# Side-chain swaps in a minibinder against a Marinospirillum phasin family protein

Target, a phasin family protein from Marinospirillum sp.: MNPTEPLMDAWKKTASQSLEPTRKINLFLVDQIAEMTDQQLKTMESYGLLALAQLKKVAEVRDQESAHTFTLSQADFYSNLTKKALMDAREVSQRNQEIANEVTKLLQDAKTEWTAKK

Starting minibinder: MSKEEKEFYEYLVELLEEVLKGLKNGDFKAADKKFEEFAKALLKAIGLNEEEVKKNAKANKIFFKSLVASNEKAAEKLIKAIKEFFEDPAS

The two are predicted to dock like this:
């Protein structure tokens, strides 16, 4: 069954108050996606800067002493990259939870407001 | 509540039940598609045009995918909260 088209027309006639939270939630989510996109770009830039810094160290390898120094820096690079990846993942998880909580709150507020107007 | 309004809510609830089924079965592509269908239906109902519906539903789907990847149980809890809202939006 494809009920969306005829139901949309009938719906516009009868009530929109139960769908008001849809507008608020959609605007909130679009704003959050814009912020997430900005953060993703900054995160990609930071990974790029780490990679460029490590590449510059490769260019400094000319003898056994500088090769040893680079080997130690390579271990540090992977350790720092791992720590950064874990911190970035934790930040995304926490932000997603905060967004989900706010959506739930917007739904609860809408139900309370609707009941009060009754 | 009109018959058409009740049928629309039942349709929305069915879409959300399919999202939950996809999450339970680990079929995340199916869950994502059903969540996007749900978002499109709601955005059309509040009067967004076709271009706006497509753009905004995609944004809603991006959030849902990110939530599932980072915390599947939180995603399930959110879908259940939305479903309960449309099962009894007003007394």
């Amino acid at each position: 069954m494809n009920p969306t088209e005829p139901l949309m027309d009938a719906w516009k006639k009868t009530a929109s108050q139960s769908l008001e939270p849809t507008r608020k939630i959609n605007l909130f989510l679009v704003d959050q996606i814009a912020e997430m996109t900005d953060q993703q770009l900054k995160t990609m830039e930071s990974y790029g800067l780490l990679a460029l810094a490590q590449l510059k160290k490769v260019a400094e390898v000319r003898d056994q002493e500088s090769a040893h120094t680079f080997t130690l820096s390579q271990a540090d690079f992977y350790s720092n990259l791992t720590k950064k990846a874990l911190m970035d993942a934790r930040e995304v998880s926490q932000r997603n939870q905060e967004i989900a909580n706010e959506v739930t709150k917007l739904l609860q507020d809408a139900k309370t407001e609707w009941t009060a107007k009754k | 509540m009109s018959k058409e309004e009740k049928e629309f809510y039942e349709y929305l609830v069915e879409l959300l039940e399919e999202v939950l089924k996809g999450l339970k079965n680990g079929d995340f592509k199916a869950a994502d598609k059903k969540f996007e269908e749900f978002a499109k239906a709601l955005l059309k109902a509040i009067g967004l045009n076709e271009e706006e519906v497509k753009k905004n539903a995609k944004a809603n789907k991006i959030f849902f995918k990110s939530l599932v990847a980072s915390n599947e149980k939180a995603a399930e809890k959110l879908i259940k909260a939305i479903k309960e809202f449309f099962e009894d939006p007003a007394s």

All structures and binding effects here are computed, not measured.

## p.Ala41Ser/p.Phe63Ser/p.Leu67Asn/p.Pro89Thr

Q: What happens when four binder positions turn polar?

A: Predicted binding is greatly reduced, and no reliable pose emerges. In the starting binder, helix 3 sets Phe63 against target Leu29, Ile99 and Ala100, and Leu67 against target Asn96 and Ala100. Losing this hydrophobic cover plausibly contributes.

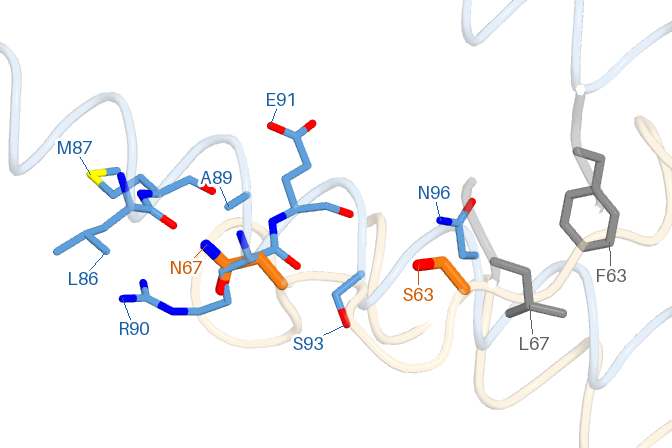
p.Phe63Ser/p.Leu67Asn laid onto the earlier pose near target Arg90, Ser93 and Asn96, with old side chains gray, new ones orange and target residues blue. Here and below, any dashes link polar atoms that lie close in one sampled model; the text follows the consensus of the predictions, so the two can differ.

## p.Glu5Leu/p.Leu43Tyr/p.Phe85Met/p.Pro89Thr

Q: How does a variant fare with one ring added and another aromatic removed?

A: It is a far poorer predicted binder, with uncertain placement. Binder Leu43 originally meets target Asn26, and Phe85 meets target Leu107. Either fit may be disturbed.

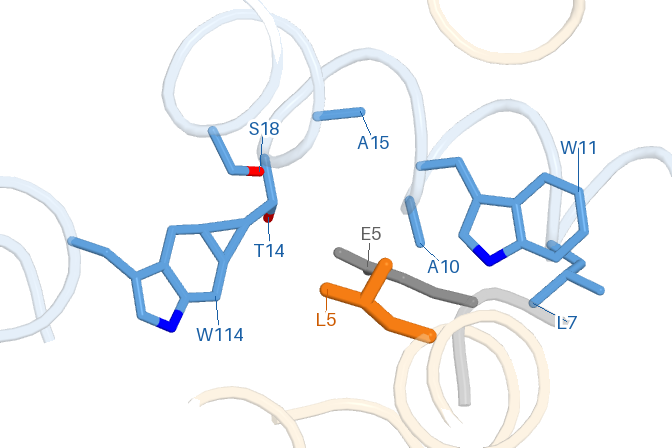
p.Glu5Leu near target Trp11, Thr14 and Ala15.

## p.Ala45Leu/p.Lys61Val/p.Ile82Tyr/p.Ser91Ala

Q: What follows when binder positions 45 and 82 grow while 61 and 91 shrink?

A: Predicted binding is improved, making this variant the incumbent, on which subsequent swaps build. In helix 2, Leu45 trades alanine's contacts with target Met8 and Trp11 for Ala15, Ser18 and Leu19. In helix 4, Tyr82 keeps target Leu107 and adds Val103. Broader nonpolar contact probably helps, while Val61 and Ala91 hardly engage the target.

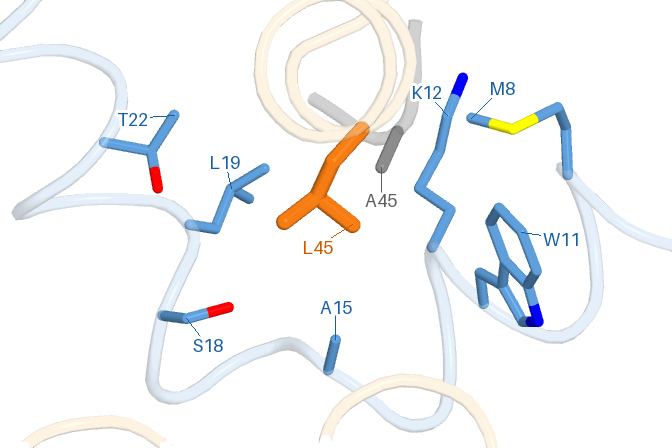
p.Ala45Leu near target Ala15, Ser18 and Leu19.

## p.Leu43Gln/p.Leu67Asn/p.Phe85Ile/p.Ala90Gly

Q: What if two binder leucines become amides and helix 4 loses bulk?

A: Predicted affinity decreases sharply, leaving no trustworthy pose. The incumbent's Phe85 nestles among target Pro21, Leu107, Ala110, Lys111 and Trp114, a site isoleucine may underfill. The leucines' packing against target Asn26, Asn96 and Ala100 may also suffer.

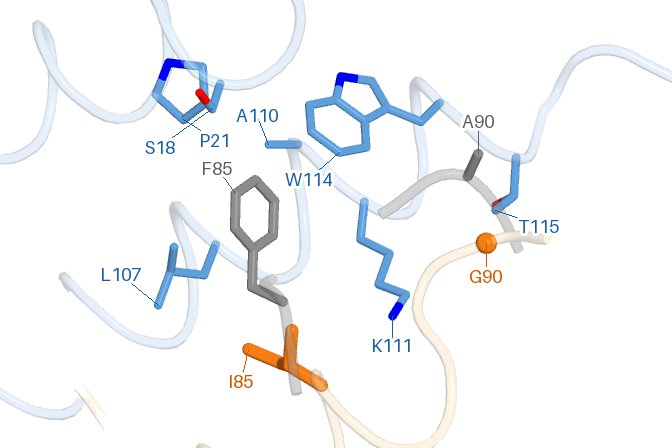
p.Phe85Ile/p.Ala90Gly laid onto the earlier pose near target Leu107 and Trp114.

## p.Glu4Val/p.Glu5Lys/p.Phe63Tyr/p.Ala91Arg

Q: How does the binder respond to more positive ends and a hydroxyl on ring 63?

A: The modelled interaction gets weaker. Tyr63 keeps most of phenylalanine's neighbours and hydrogen-bonds to the target backbone at Asn96 and Ala100. Lys5 leaves target Thr14 and Ala15 for Trp11, while Val4 and Arg91 gain packing. Burying a hydroxyl may cost more than its bonds repay.

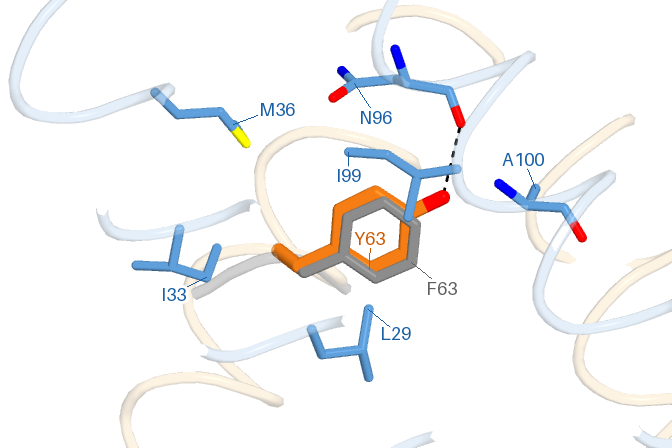
p.Phe63Tyr near target Leu29, Asn96 and Ala100.

## p.Ser2Glu/p.Leu42Arg/p.Glu84Gly/p.Pro89Arg

Q: What does redistributing the binder's charges do?

A: It is predicted to be deleterious. Gly84 loses a backbone hydrogen bond to target Lys111 and may loosen helix 4. Arg89 retains contact with target Trp114, but binder Phe85 loses it.

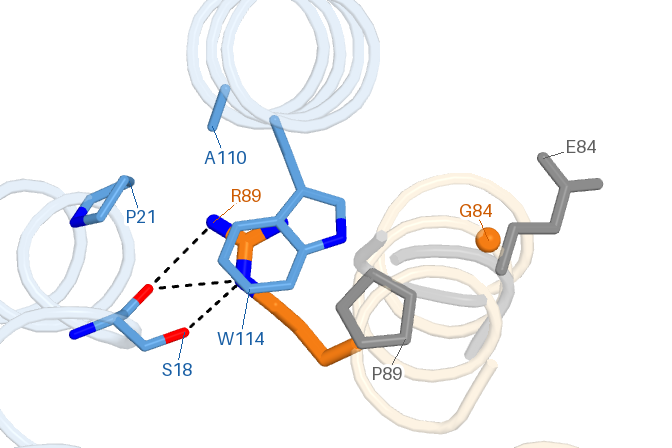
p.Pro89Arg/p.Glu84Gly near target Ala110 and Trp114.

## p.Ile46Gln/p.Pro89Leu

Q: What comes of a polar loop residue and a leucine late in binder helix 4?

A: Predicted affinity increases, and both swaps carry forward. Gln46 keeps only target Arg23, where isoleucine also meets Leu19, Thr22 and Asn26, and binder Asn60 gains a hydrogen bond to target Asn26. Leu89 still rests on target Trp114 and may suit the helix better than proline.

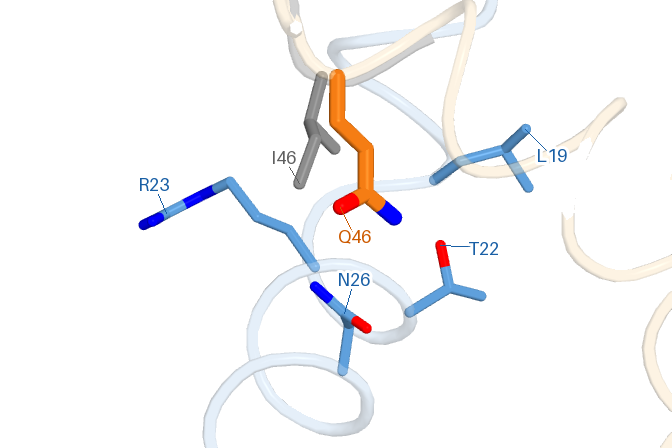
p.Ile46Gln near target Arg23 and Asn26.

## p.Leu43Phe/p.Ala74Gln

Q: How are larger side chains in binder helices 2 and 4 received?

A: The modelled interaction gets much weaker, although Gln74 adds hydrogen bonds to target Gln97 and Asn101. Position 43 shifts from target Asn26 to Val30, and binder Asn56 loses its hydrogen bond to that asparagine. Disruption there may outweigh the gains.

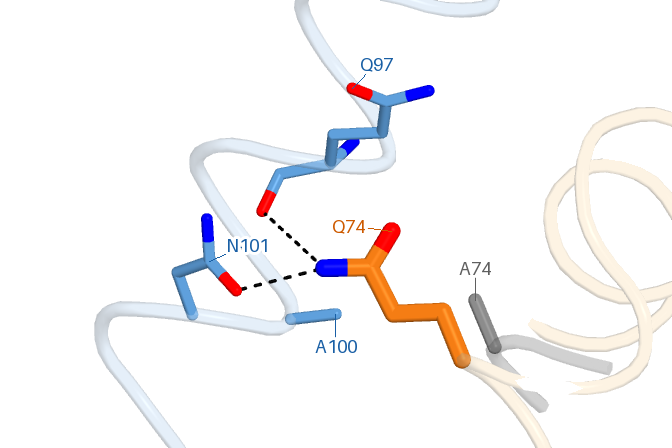
p.Ala74Gln near target Gln97, Ala100 and Asn101.

## p.Leu45Gln/p.Phe63Met/p.Leu78Phe/p.Phe85Met

Q: What if two binder phenylalanines become methionines and two leucines change too?

A: The combination is predicted to be strongly deleterious, and its pose is unresolved. Flexible methionines may poorly replace the rings lying against target Leu29 and Ile99, and against Leu107 and Ala110.

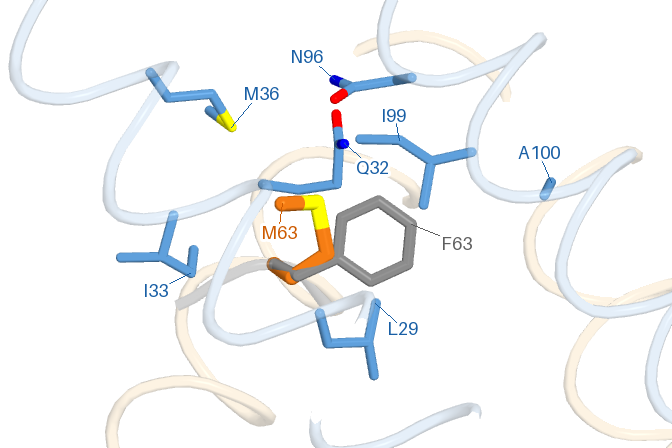
p.Phe63Met near target Leu29, Ile33 and Ile99.

## p.Glu5Lys/p.Leu43Val/p.Phe63Ile/p.Leu78Phe

Q: What results from reshaping three hydrophobic binder residues and reversing a charge?

A: Predicted binding is greatly reduced. Lys5 and Val43 only graze target Thr14 and Asn26, respectively, and Ile63 loses target Ala100, although Phe78 reaches it. Shape seems to matter beyond hydrophobicity.

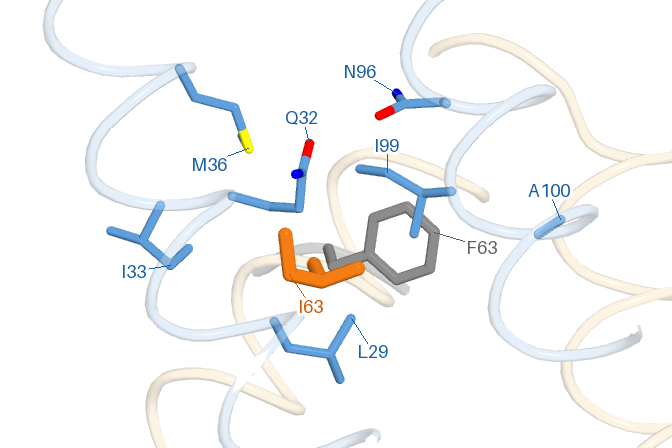
p.Phe63Ile near target Ile33, Ile99 and Ala100.

## p.Glu5Lys/p.Gln46Gly/p.Asn60Lys/p.Ser66Thr

Q: What is the effect of exchanging four polar binder residues?

A: The variant is a much poorer predicted binder and cannot be placed reliably. The incumbent's Asn60 and Ser66 hydrogen-bond to target Asn26 and Asn96, respectively. Long lysine and branched threonine may not reproduce that geometry.

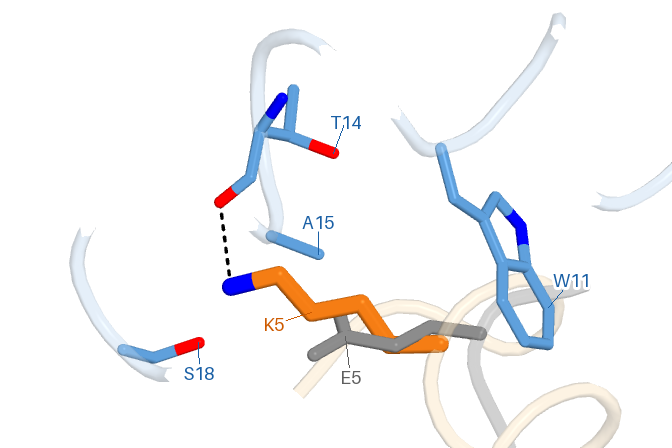
p.Glu5Lys near target Thr14 and Ala15.

## p.Tyr9Phe/p.Leu45Ile/p.Leu78Thr/p.Tyr82Phe

Q: What if two binder tyrosines shed hydroxyls and two leucines become beta-branched?

A: Predicted affinity decreases steeply. Phe9, Ile45 and Phe82 all find hydrophobic partners, but Thr78 only brushes target Val103, which leucine covers. Binder Leu43 and Asn56 also lose packing against target Asn26. These losses may dominate.

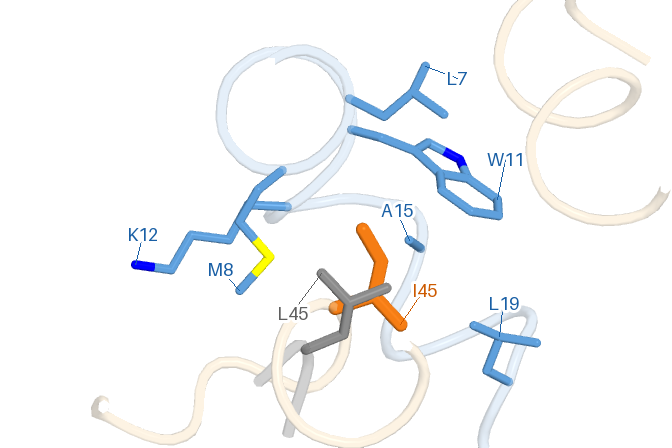
p.Leu45Ile near target Trp11, Ala15 and Leu19.

## p.Gln46His/p.Leu67Ile/p.Ser70Ala/p.Asp88Asn

Q: How does this reshuffling of the binder's hydrogen-bonding groups play out?

A: Predicted binding is essentially unchanged, so the incumbent stays. Ile67 and Ala70 release target Asn96, and Asn88 loses the salt bridge to target Lys111. New hydrogen bonds, from His46 to target Thr22 and Asn88 to target Thr115, may compensate.

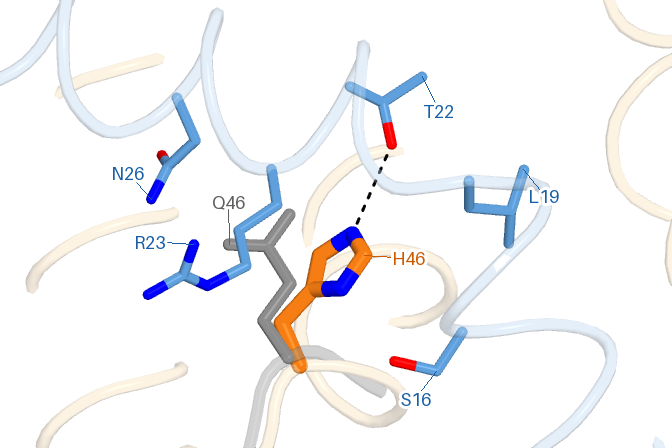
p.Gln46His near target Leu19, Thr22 and Arg23.

## p.Lys55Ala/p.Tyr82Ile

Q: What happens when binder Lys55 is trimmed and position 82 returns to isoleucine?

A: The modelled interaction gets far weaker. Ile82 keeps target Leu107 but loses Val103. Position 55 has no stable target contact either way, so the missing ring is the likelier cause, though it is not tested alone.

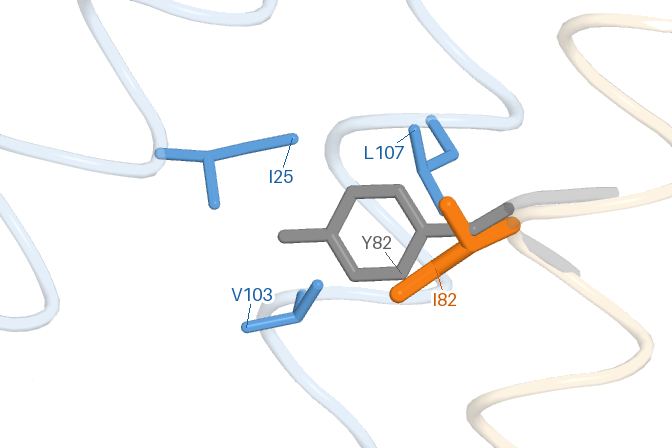
p.Tyr82Ile near target Ile25, Val103 and Leu107.

## p.Tyr9Trp/p.Phe63Asn/p.Leu67Ser/p.Ala81Met

Q: How does a more polar binder helix 3 combine with extra bulk elsewhere?

A: Predicted binding is severely reduced, with no dependable pose. Asn63 and Ser67 probably cannot cover the nonpolar patch around target Ile99 and Ala100 as phenylalanine and leucine do.

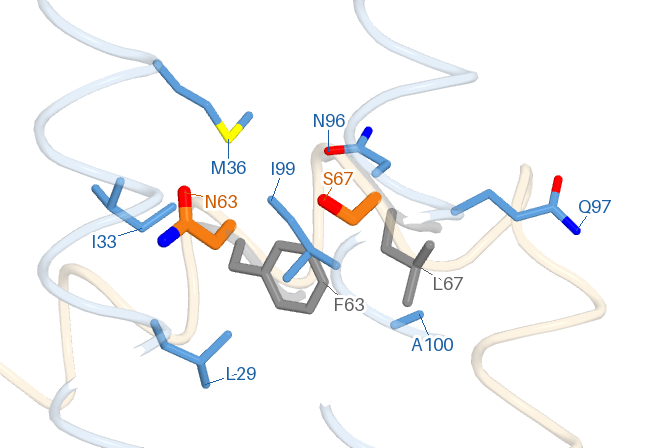
p.Phe63Asn/p.Leu67Ser laid onto the earlier pose near target Leu29, Ile99 and Ala100.

## p.Ile62Ala/p.Glu76Ile/p.Ala81Val/p.Asp88Ala

Q: What if the binder loses two acids while position 62 shrinks and 81 grows?

A: This is a better predicted binder and becomes the incumbent. Val81 settles against target Thr104 and Leu107, which alanine scarcely reaches, perhaps filling a gap. Ala88 gives up the salt bridge to target Lys111 but gains a backbone hydrogen bond to target Trp114. Ala62 keeps target Ile33, and position 76 stays outside the interface.

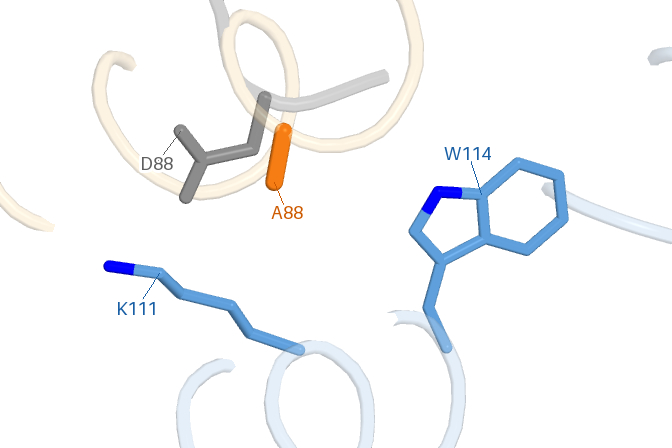
p.Asp88Ala near target Lys111 and Trp114.

## p.Ser66Thr/p.Phe85Leu

Q: What do two chemically conservative binder swaps do?

A: They are predicted to be highly deleterious. Thr66 touches target Asn96 without serine's hydrogen bonds, and Leu85 keeps target Ala110 and Lys111 but loses Leu107. Either loss could be responsible.

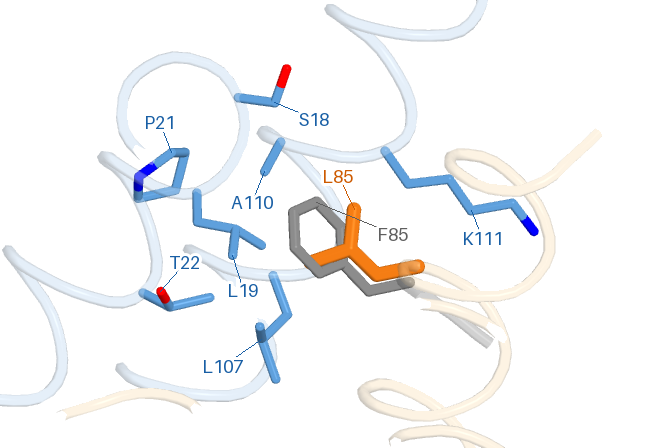
p.Phe85Leu near target Leu107, Ala110 and Lys111.

## p.Leu45Val/p.Glu84Gln

Q: What follows from shortening binder position 45 and removing the charge at 84?

A: The pair is predicted to be roughly neutral and is not retained. Val45 keeps target Lys12 and adds Trp11, while position 84 still only skims target Lys111.

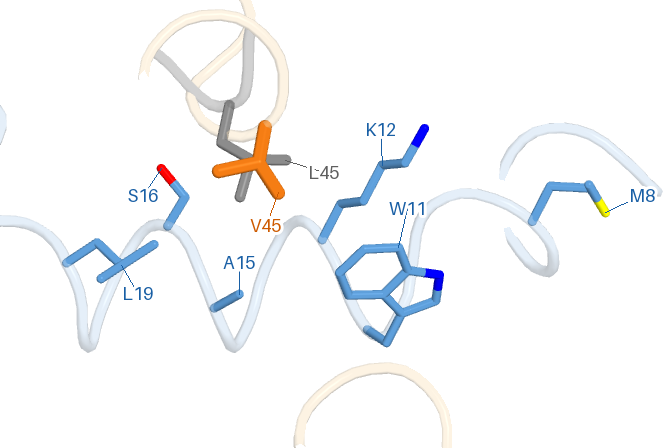
p.Leu45Val near target Trp11 and Lys12.

## The design with p.Ala45Leu/p.Ile46Gln/p.Lys61Val/p.Ile62Ala/p.Glu76Ile/p.Ala81Val/p.Ile82Tyr/p.Asp88Ala/p.Pro89Leu/p.Ser91Ala

The best design has a confidently modelled interface and is a far better predicted binder than the start: MSKEEKEFYEYLVELLEEVLKGLKNGDFKAADKKFEEFAKALLKLQGLNEEEVKKNAKANVAFFKSLVASNEKAAIKLIKVYKEFFEALAA

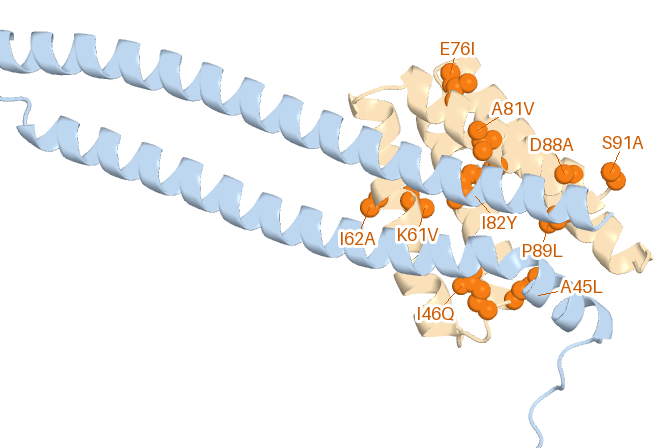
The final complex, with the target pale blue, the binder pale orange and changed side chains as orange spheres.

## What this target wants

The predictions favor three aromatic binder anchors: Phe63 against target Leu29, Ile33, Ile99 and Ala100; Tyr82 against target Val103 and Leu107; and Phe85 against target Leu107, Ala110 and Lys111. Around them, they favor binder leucines at 43, 67, 78 and 89, valine at 81, and leucine or valine at 45. Short polar groups complete the interface, with binder Asn56 and Asn60 bonding to target Asn26, and binder Ser66 to target Asn96. Binder loop position 46 accepts glutamine or histidine.

Because swaps come in groups, individual preferences remain inferences. Still, the predictions argue against replacing the anchors, resizing binder Leu43, making positions 67 or 78 polar, or branching Ser66, even when new contacts appear elsewhere.